Engineer: The target is a ferredoxin from Pseudomonadota.

Target sequence: MYVILSSKPGQFRTELVEGLVAVEAYDYLFYGRRTAHFVIAEIAHPVKVKVVEEFGEDVDAASRPAPTINYVPSKFLEQFDTLQGARDALTRLATFGSMDITLAKRDVHARDWRAND

Starting minibinder: RFYLLAEALREVLEELEKSPGGKISKKTVSKIVDKAAKKAKGDEIMQEVLEDFKEEIEKLIEENPEATEEELGEAIHDIFFKMIHIHLQ

Structure prediction before any mutation:
């Protein structure tokens, strides 16, 4: 079984936990800008995925609340029987006739998908 | 659930892409999203997700009559990830 772990800078990130094995990773490029990140992970048993709330950089660090962490049971995530099924779902989000929206495959052990400073 | 929401997003963006001047009507958004909701019959979570997705997009269109195709597309994507964060992840 496979799951898609989504992360959106300035809103939330989803972290790998024990029991998930990353198989493929993708940057979501909107007109050349990385606006999201996806990981397709293999899941062998139920886990709780770690979802961390993110705030935009324009929030004053001195007044920024501590990030909210949610543990989401994996049974609430859509699970795909095949890797290709998960890939097909991601493909729906990209490759339009005129809009410059693409997926760029990345190394599954990439450290940080945030934009370079 | 992810797949169905992604399909709805793609159909909305395909219609936006086809439209001259980057315009899409609330009627077209409702048609696309209601079709997806029929595929999710019996799934109360997906019914709520798709209703919220539709409402947020329609509000976006109404509030931003001068937005470009790129601006609308980006905001619609932000709504998509909001639905994932709130409801699905």
């Amino acid at each position: 079984m496979y799951v898609i772990l989504s992360s959106k800078p300035g809103q939330f990130r989803t972290e790998l936990v024990e029991g998930l094995v990353a198989v493929e990773a993708y940057d979501y490029l909107f007109y050349g800008r990385r606006t999201a990140h996806f990981v397709i992970a293999e899941i062998a048993h139920p886990v709780k995925v770690k979802v961390v709330e993110e705030f935009g950089e324009d929030v004053d660090a001195a007044s920024r609340p501590a990030p909210t962490i949610n543990y989401v049971p994996s049974k609430f995530l859509e699970q795909f029987d095949t890797l290709q099924g998960a890939r097909d779902a991601l493909t729906r989000l990209a490759t339009f006739g005129s809009m410059d929206i693409t997926l760029a495959k990345r190394d599954v052990h990439a450290r940080d998908w945030r934009a370079n400073d | 659930r992810f797949y169905l929401l992604a399909e709805a997003l793609r159909e909305v963006l395909e219609e936006l892409e086809k439209s001259p001047g980057g315009k899409i009507s609330k009627k077209t958004v409702s048609k696309i999203v209601d079709k997806a909701a029929k595929k999710a019959k019996g799934d109360e979570i997906m019914q709520e997700v798709l209703e919220d997705f539709k409402e947020e997009i329609e509000k976006l269109i109404e509030e931003n009559p001068e937005a470009t195709e790129e601006e609308l597309g980006e905001a619609i994507h932000d709504i998509f990830f909001k639905m994932i964060h709130i409801h699905l992840q």

Analyst: All structures and binding effects discussed here are predicted by computation, not measured.

Engineer: What do Glu7Thr and Glu70Arg do to the binder?

Analyst: The mutant ranks better and becomes the baseline. Position 70, in helix 4, stays against target Phe30 and Tyr31 but gives up its salt bridge to Arg33. Position 7, in helix 1, only grazes target Arg92 either way. These contacts don't explain the gain.

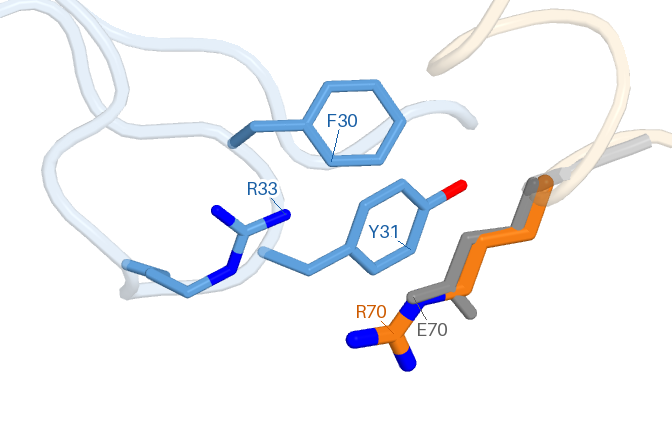
Glu70Arg beside target Phe30, Tyr31 and Arg33, with the old side chain gray, the new one orange and target residues blue. Throughout, dashed lines are the polar contacts of just the one model drawn; only those that persist from model to model count as bonds in the text.

Engineer: How about Leu9Asn with His85Tyr?

Analyst: It ranks far worse, with no reliable binding mode. Leu9 hardly reaches target Leu93, while His85 rests on target Phe12. Polar asparagine may weaken the binder's own helix packing, but the mutations aren't separated.

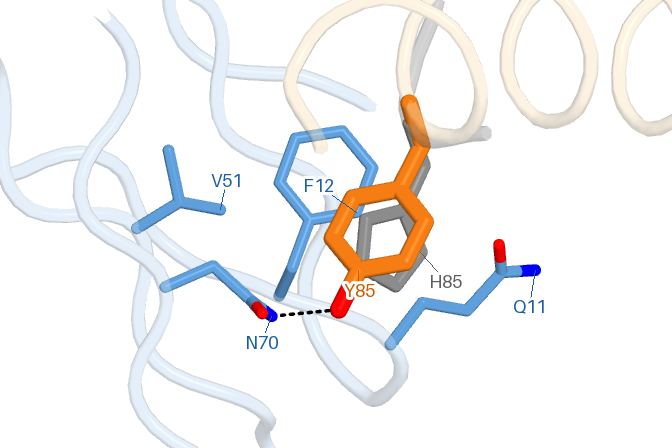
His85Tyr near target Gln11, Phe12, Val51 and Asn70.

Engineer: And His85Tyr paired with Glu17Asp?

Analyst: Predicted affinity is about the same, so the baseline stands. Tyr85 adds target Val51 to its Phe12 contact. The shorter Asp17 keeps hydrogen bonds to target Ser98 but loses those to the Gly97 and Met99 backbone. Gains and losses may cancel, and Tyr85 is evidently tolerable here.

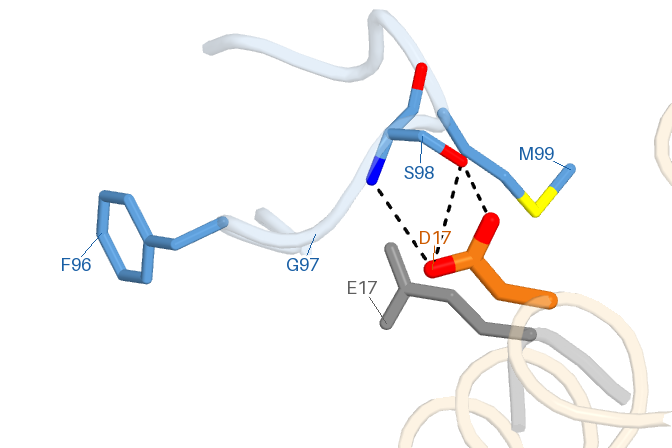
Glu17Asp beside target Phe96, Gly97, Ser98 and Met99.

Engineer: What about Leu9Trp, Arg70Ile and Phe80Glu?

Analyst: The calculation strongly disfavors them and cannot place the binder reliably. In the baseline, binder Phe80 lies against target Leu93, a nonpolar spot that probably suits a charge poorly. Bulky Trp9, or altered packing on target Phe30 and Tyr31, could also contribute.

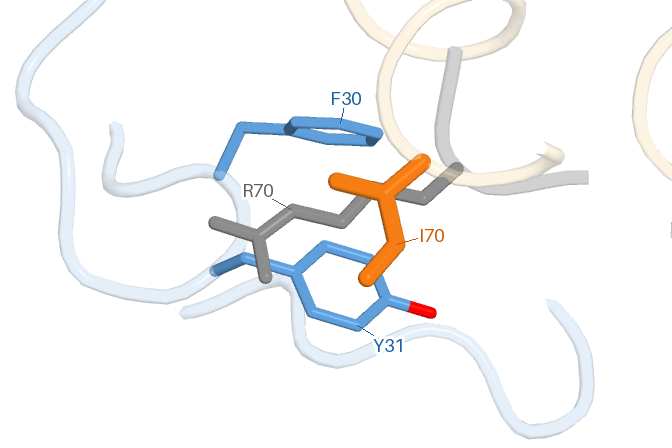
Arg70Ile beside target Phe30 and Tyr31.

Engineer: Suppose we combine Arg1Ile, Leu9Val, Glu14Ala and Phe80Tyr.

Analyst: The modelled interface deteriorates sharply, leaving no dependable arrangement. Arg1 bonds to target Glu78 through backbone, which isoleucine could also do. Trimming Glu14 from target Phe96, or adding a hydroxyl near target Leu93, might cost more, but no single cause is isolated.

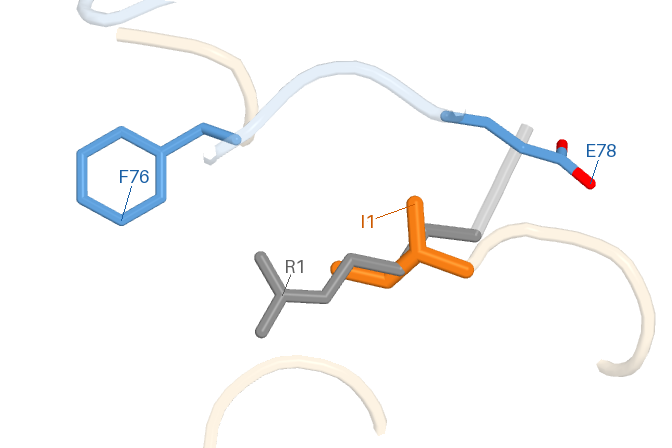
Arg1Ile near target Phe76 and Glu78.

Engineer: What happens with Arg1Gln, Ala6Gly, Leu13Glu and Phe81Ile?

Analyst: This ranks far worse, and its placement is uncertain. The mutations disturb Ala6 on target Leu93, Leu13 on target Phe96, and Phe81 among target Lys8, Phe12, Tyr28, Ala36 and Phe38. Lost hydrophobic packing is a plausible cause, and glycine may also loosen helix 1.

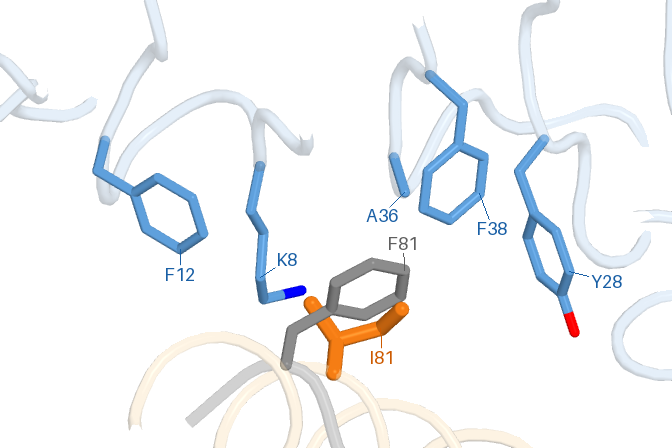
Phe81Ile among target Lys8, Phe12, Tyr28, Ala36 and Phe38.

Engineer: And Phe2Ile with Arg70Phe?

Analyst: Predicted affinity is much lower, with no trustworthy complex. Binder Phe2 fills a hydrophobic pocket of target Ile4, Phe38, Ala89, Leu90 and Leu93. Smaller, branched isoleucine may fill it poorly, though Phe70 could share the blame.

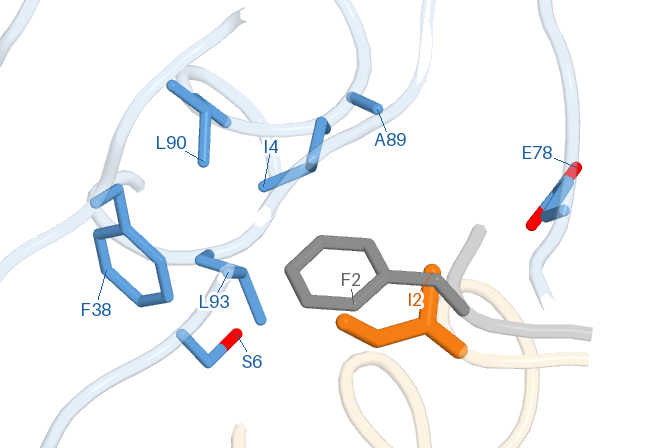
Phe2Ile among target Ile4, Phe38, Ala89, Leu90 and Leu93.

Engineer: Take Tyr3Thr, Ile45Arg, Lys82Arg and His85Tyr together.

Analyst: The modelled interaction gets stronger, and these mutations all join the baseline. Thr3 leaves target Ala89 but keeps the backbone bond to Glu78 and adds a side-chain hydrogen bond there. Tyr85 spans target Phe12 and Val51. Both may help. Position 45 has no lasting target contact, and Arg82 only brushes target Gln11, where Lys82 made a backbone bond.

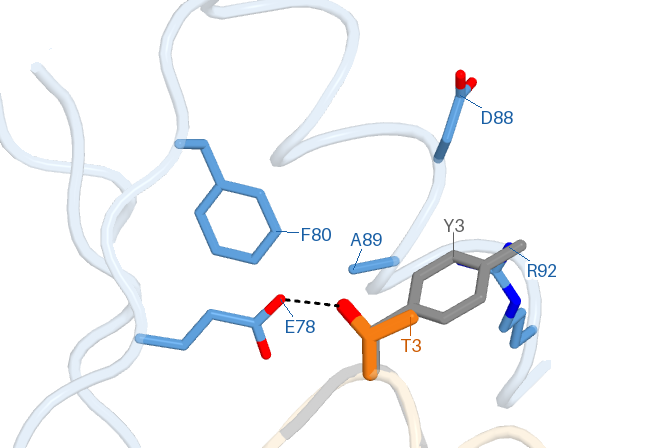
Tyr3Thr near target Glu78, Ala89 and Arg92.

Engineer: What of Glu17Lys, Glu69Lys, Phe80Gln and Phe81Pro?

Analyst: The mutant ranks far worse and has no credible placement. Proline probably distorts helix 4, and both aromatic rings are removed from the interface. The charge also reverses at position 17, whose glutamate accepts hydrogen bonds from target Gly97 to Met99, and at position 69 beside that Met99.

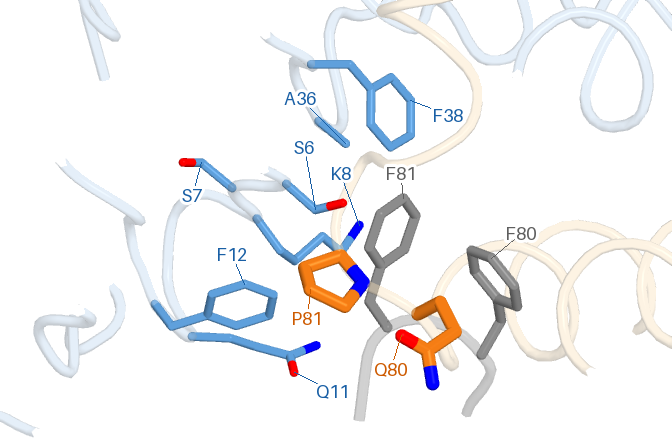
Phe81Pro and Phe80Gln laid onto the baseline pose, near target Lys8, Phe12, Ala36 and Phe38.

Engineer: How do Leu9Asn, Glu74Asp and His77Asn fare?

Analyst: They rank worse. Asp74 preserves the salt bridge to target Arg33, and Asn77 keeps the hydrogen bond to target Tyr28 while losing Phe30. Asn9, like leucine, only skims target Leu93, so any cost there may lie within the binder's fold.

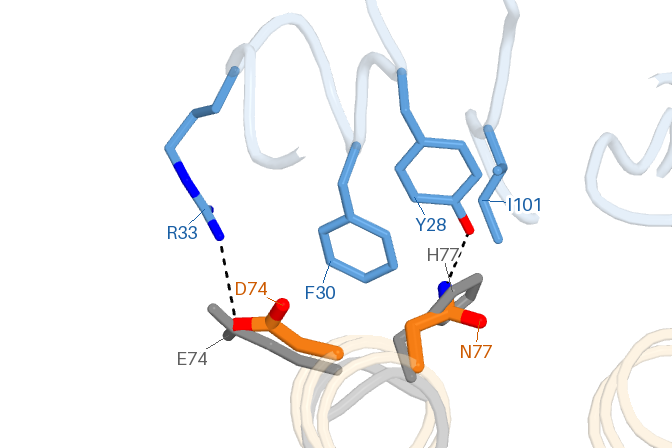
His77Asn and Glu74Asp near target Tyr28, Phe30 and Arg33.

Engineer: And Thr3Asp, Ala6Tyr and Tyr85Ser?

Analyst: The modelled interaction gets much weaker, and no convincing complex emerges. Asp3 would put a negative charge by target Glu78, Tyr6 may crowd target Leu93, and Ser85 is probably too small to cover target Phe12 and Val51.

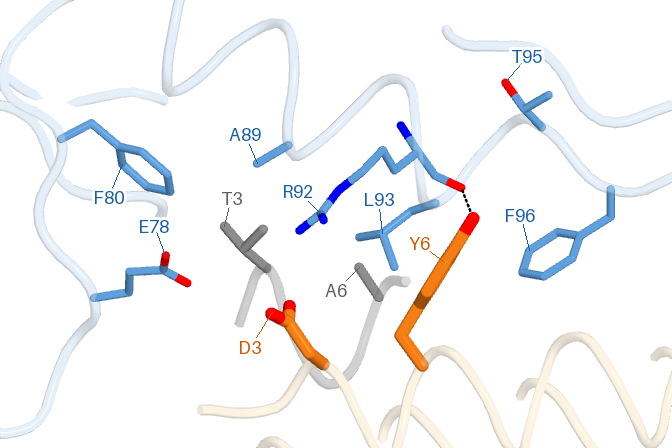
Ala6Tyr and Thr3Asp near target Glu78, Arg92 and Leu93.

Engineer: What about Arg1Gly, Glu17Asp, Arg70Glu and Glu74Asp?

Analyst: The ranking is essentially unchanged, and the baseline stays. Gly1 loses the bond to target Glu78, and Glu70 keeps target Tyr31 but not Phe30. Asp17 still bonds to target Ser98, and Asp74 to target Arg33. New packing, Leu13 on target Met99 and Leu88 on target Val72, may compensate.

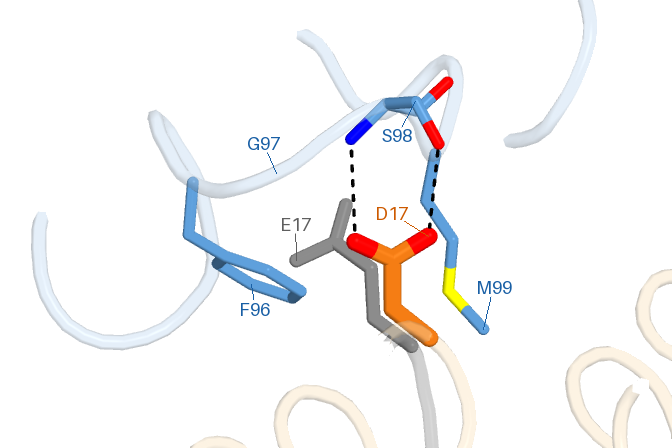
Glu17Asp beside the target loop from Phe96 to Met99.

Engineer: Consider Arg10Leu, Glu74Asp and Leu88Tyr.

Analyst: Predicted affinity is far lower. Arg10 donates hydrogen bonds to the backbone of target Arg92, Ala94 and Thr95, whereas leucine retains only the packing on Phe96. That loss is the likeliest cause, since Asp74 keeps its salt bridge and Tyr88 gains packing on target Val72 and Leu77.

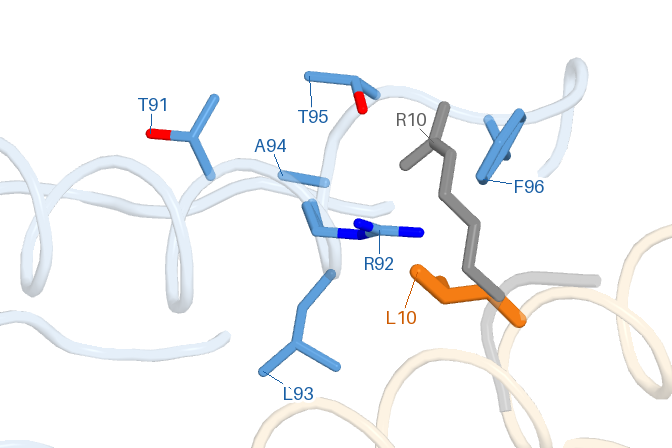
Arg10Leu near target Arg92, Ala94, Thr95 and Phe96.

Engineer: What do Phe2Glu and Asp78Pro give?

Analyst: They are heavily disfavored by the calculation, which finds no reliable fit. Glu2 would bury a charge in the hydrophobic pocket. Pro78 removes the salt bridge to target Lys8 and probably kinks helix 4. Either could suffice.

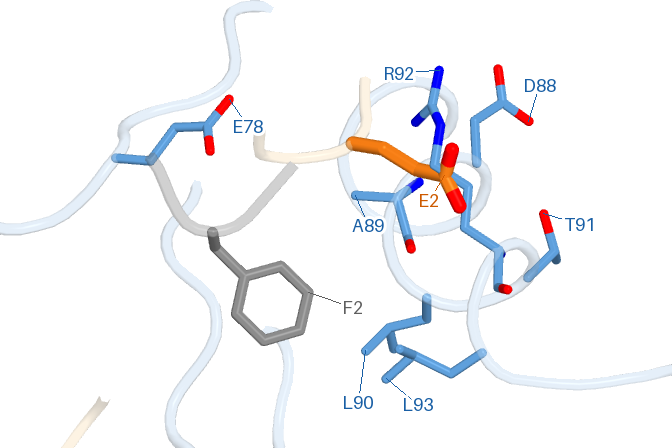
Phe2Glu laid onto the baseline pose, near target Ala89, Leu90 and Leu93.

Engineer: And Tyr85Phe with Gln89Gly?

Analyst: That pair ranks worse. Phe85 keeps target Phe12 and Val51 and adds Glu53, while position 89, at the binder's tail, scarcely meets target Val72 before or after. The contacts offer no clear explanation.

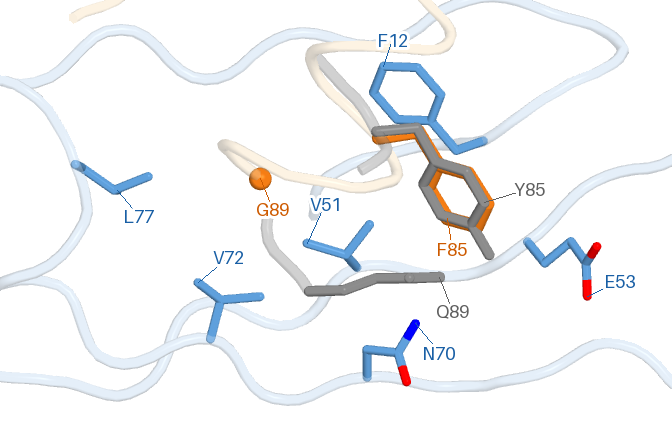
Tyr85Phe and Gln89Gly near target Phe12, Val51, Glu53 and Val72.

Engineer: How about Leu16Gln and Phe81Ile?

Analyst: The modelled interface deteriorates. Ile81 retains most of the ring's neighbors but no longer reaches target Tyr28, and Gln16 loses a faint touch on target Met99. Binder Arg10 and Glu17 also lose bonds to target Thr95 and Gly97, respectively, suggesting a looser fit overall.

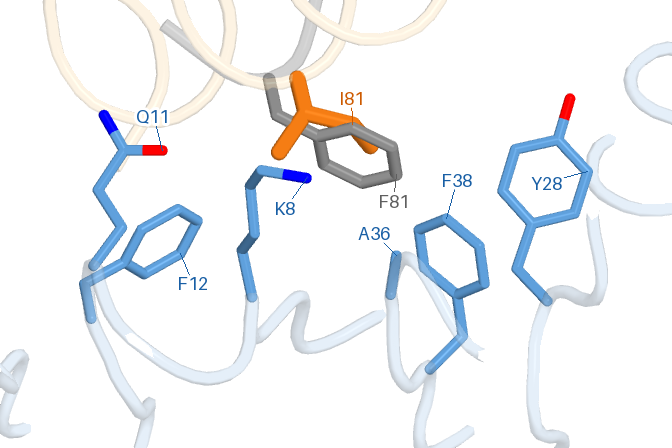
Phe81Ile near target Lys8, Phe12, Tyr28 and Phe38.

Engineer: What follows from Thr3Arg, Leu16Phe, Glu74Val and Gln89His?

Analyst: A far worse ranking, although Arg3 gains a salt bridge to target Glu78 and His89 meets target Asn70. Val74 cannot pair with target Arg33, Phe16 makes no sustained target contact, and binder Arg10 loses its bonds to target Arg92 and Ala94. The polar losses may outweigh the gains.

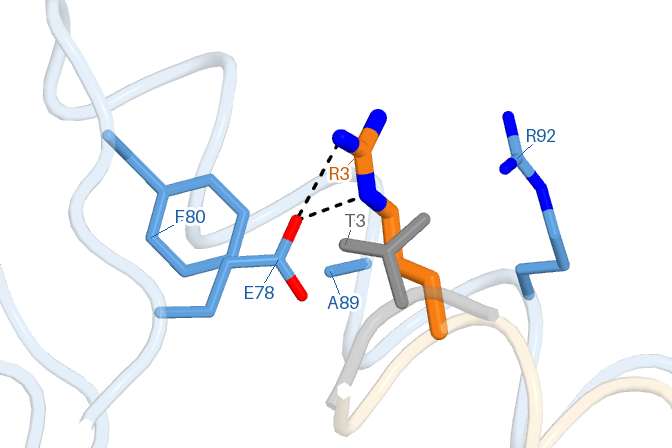
Thr3Arg near target Glu78, Phe80, Ala89 and Arg92.

Engineer: And Glu55Gln, His77Asn and His87Tyr?

Analyst: Predicted affinity is higher, making this the baseline. Asn77 again holds target Tyr28 and releases Phe30, Gln55 has no regular target contact, and Tyr87 just grazes target Phe76. Binder Ile84 and Leu88 gain target Ser6 and Val72, respectively, while Phe81 loses target Phe12. Helix 4 may sit more favorably, but no one mutation earns the credit.

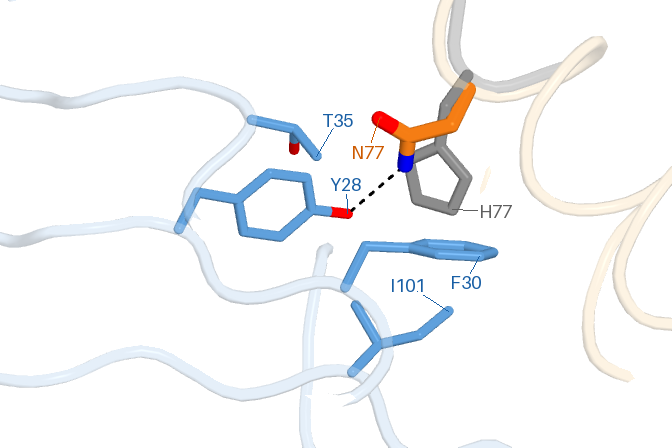
His77Asn near target Tyr28, Phe30, Thr35 and Ile101.

Engineer: Which design is best overall?

Analyst: That one, which ranks far better than the start and has a confidently predicted interface. It carries Tyr3Thr, Glu7Thr, Ile45Arg, Glu55Gln, Glu70Arg, His77Asn, Lys82Arg, His85Tyr and His87Tyr.

Final sequence: RFTLLATALREVLEELEKSPGGKISKKTVSKIVDKAAKKAKGDERMQEVLEDFKQEIEKLIEENPEATERELGEAINDIFFRMIYIYLQ

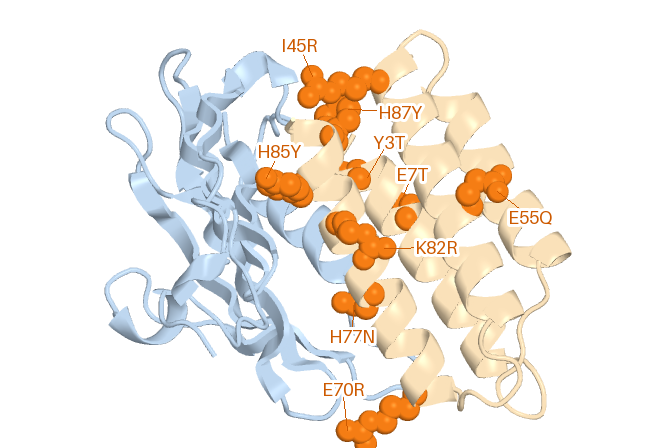
The final complex, with the target pale blue, the binder pale orange and side chains differing from the start as orange spheres.

Engineer: What does this target want from a binder?

Analyst: Judging from combined mutations, the predictions favor aromatic anchors flanked by hydrogen bonds. Binder Phe2 fills the pocket around target Phe38 and Leu93, Phe81 packs by target Tyr28 and Phe38, and Tyr85 covers target Phe12 and Val51. Small Ala6 and the binder's Phe80 give nonpolar cover to target Leu93, as Leu13 does to target Phe96.

The favored polar contacts are Thr3 with target Glu78, Arg10 with the backbone around target Arg92 to Thr95, an acid at 17 with the target's Ser98 loop, and a hydrogen-bonding side chain at 77 with target Tyr28. Acids at 74 and 78 pair with target Arg33 and Lys8, while position 70 tolerates either charge.

The calculations argue against shrinking the anchors, placing charges on hydrophobic patches, losing Arg10's bonds and putting proline in helix 4. Binder Leu9 also seems worth keeping: it makes little target contact, yet every mutant replacing it ranks worse.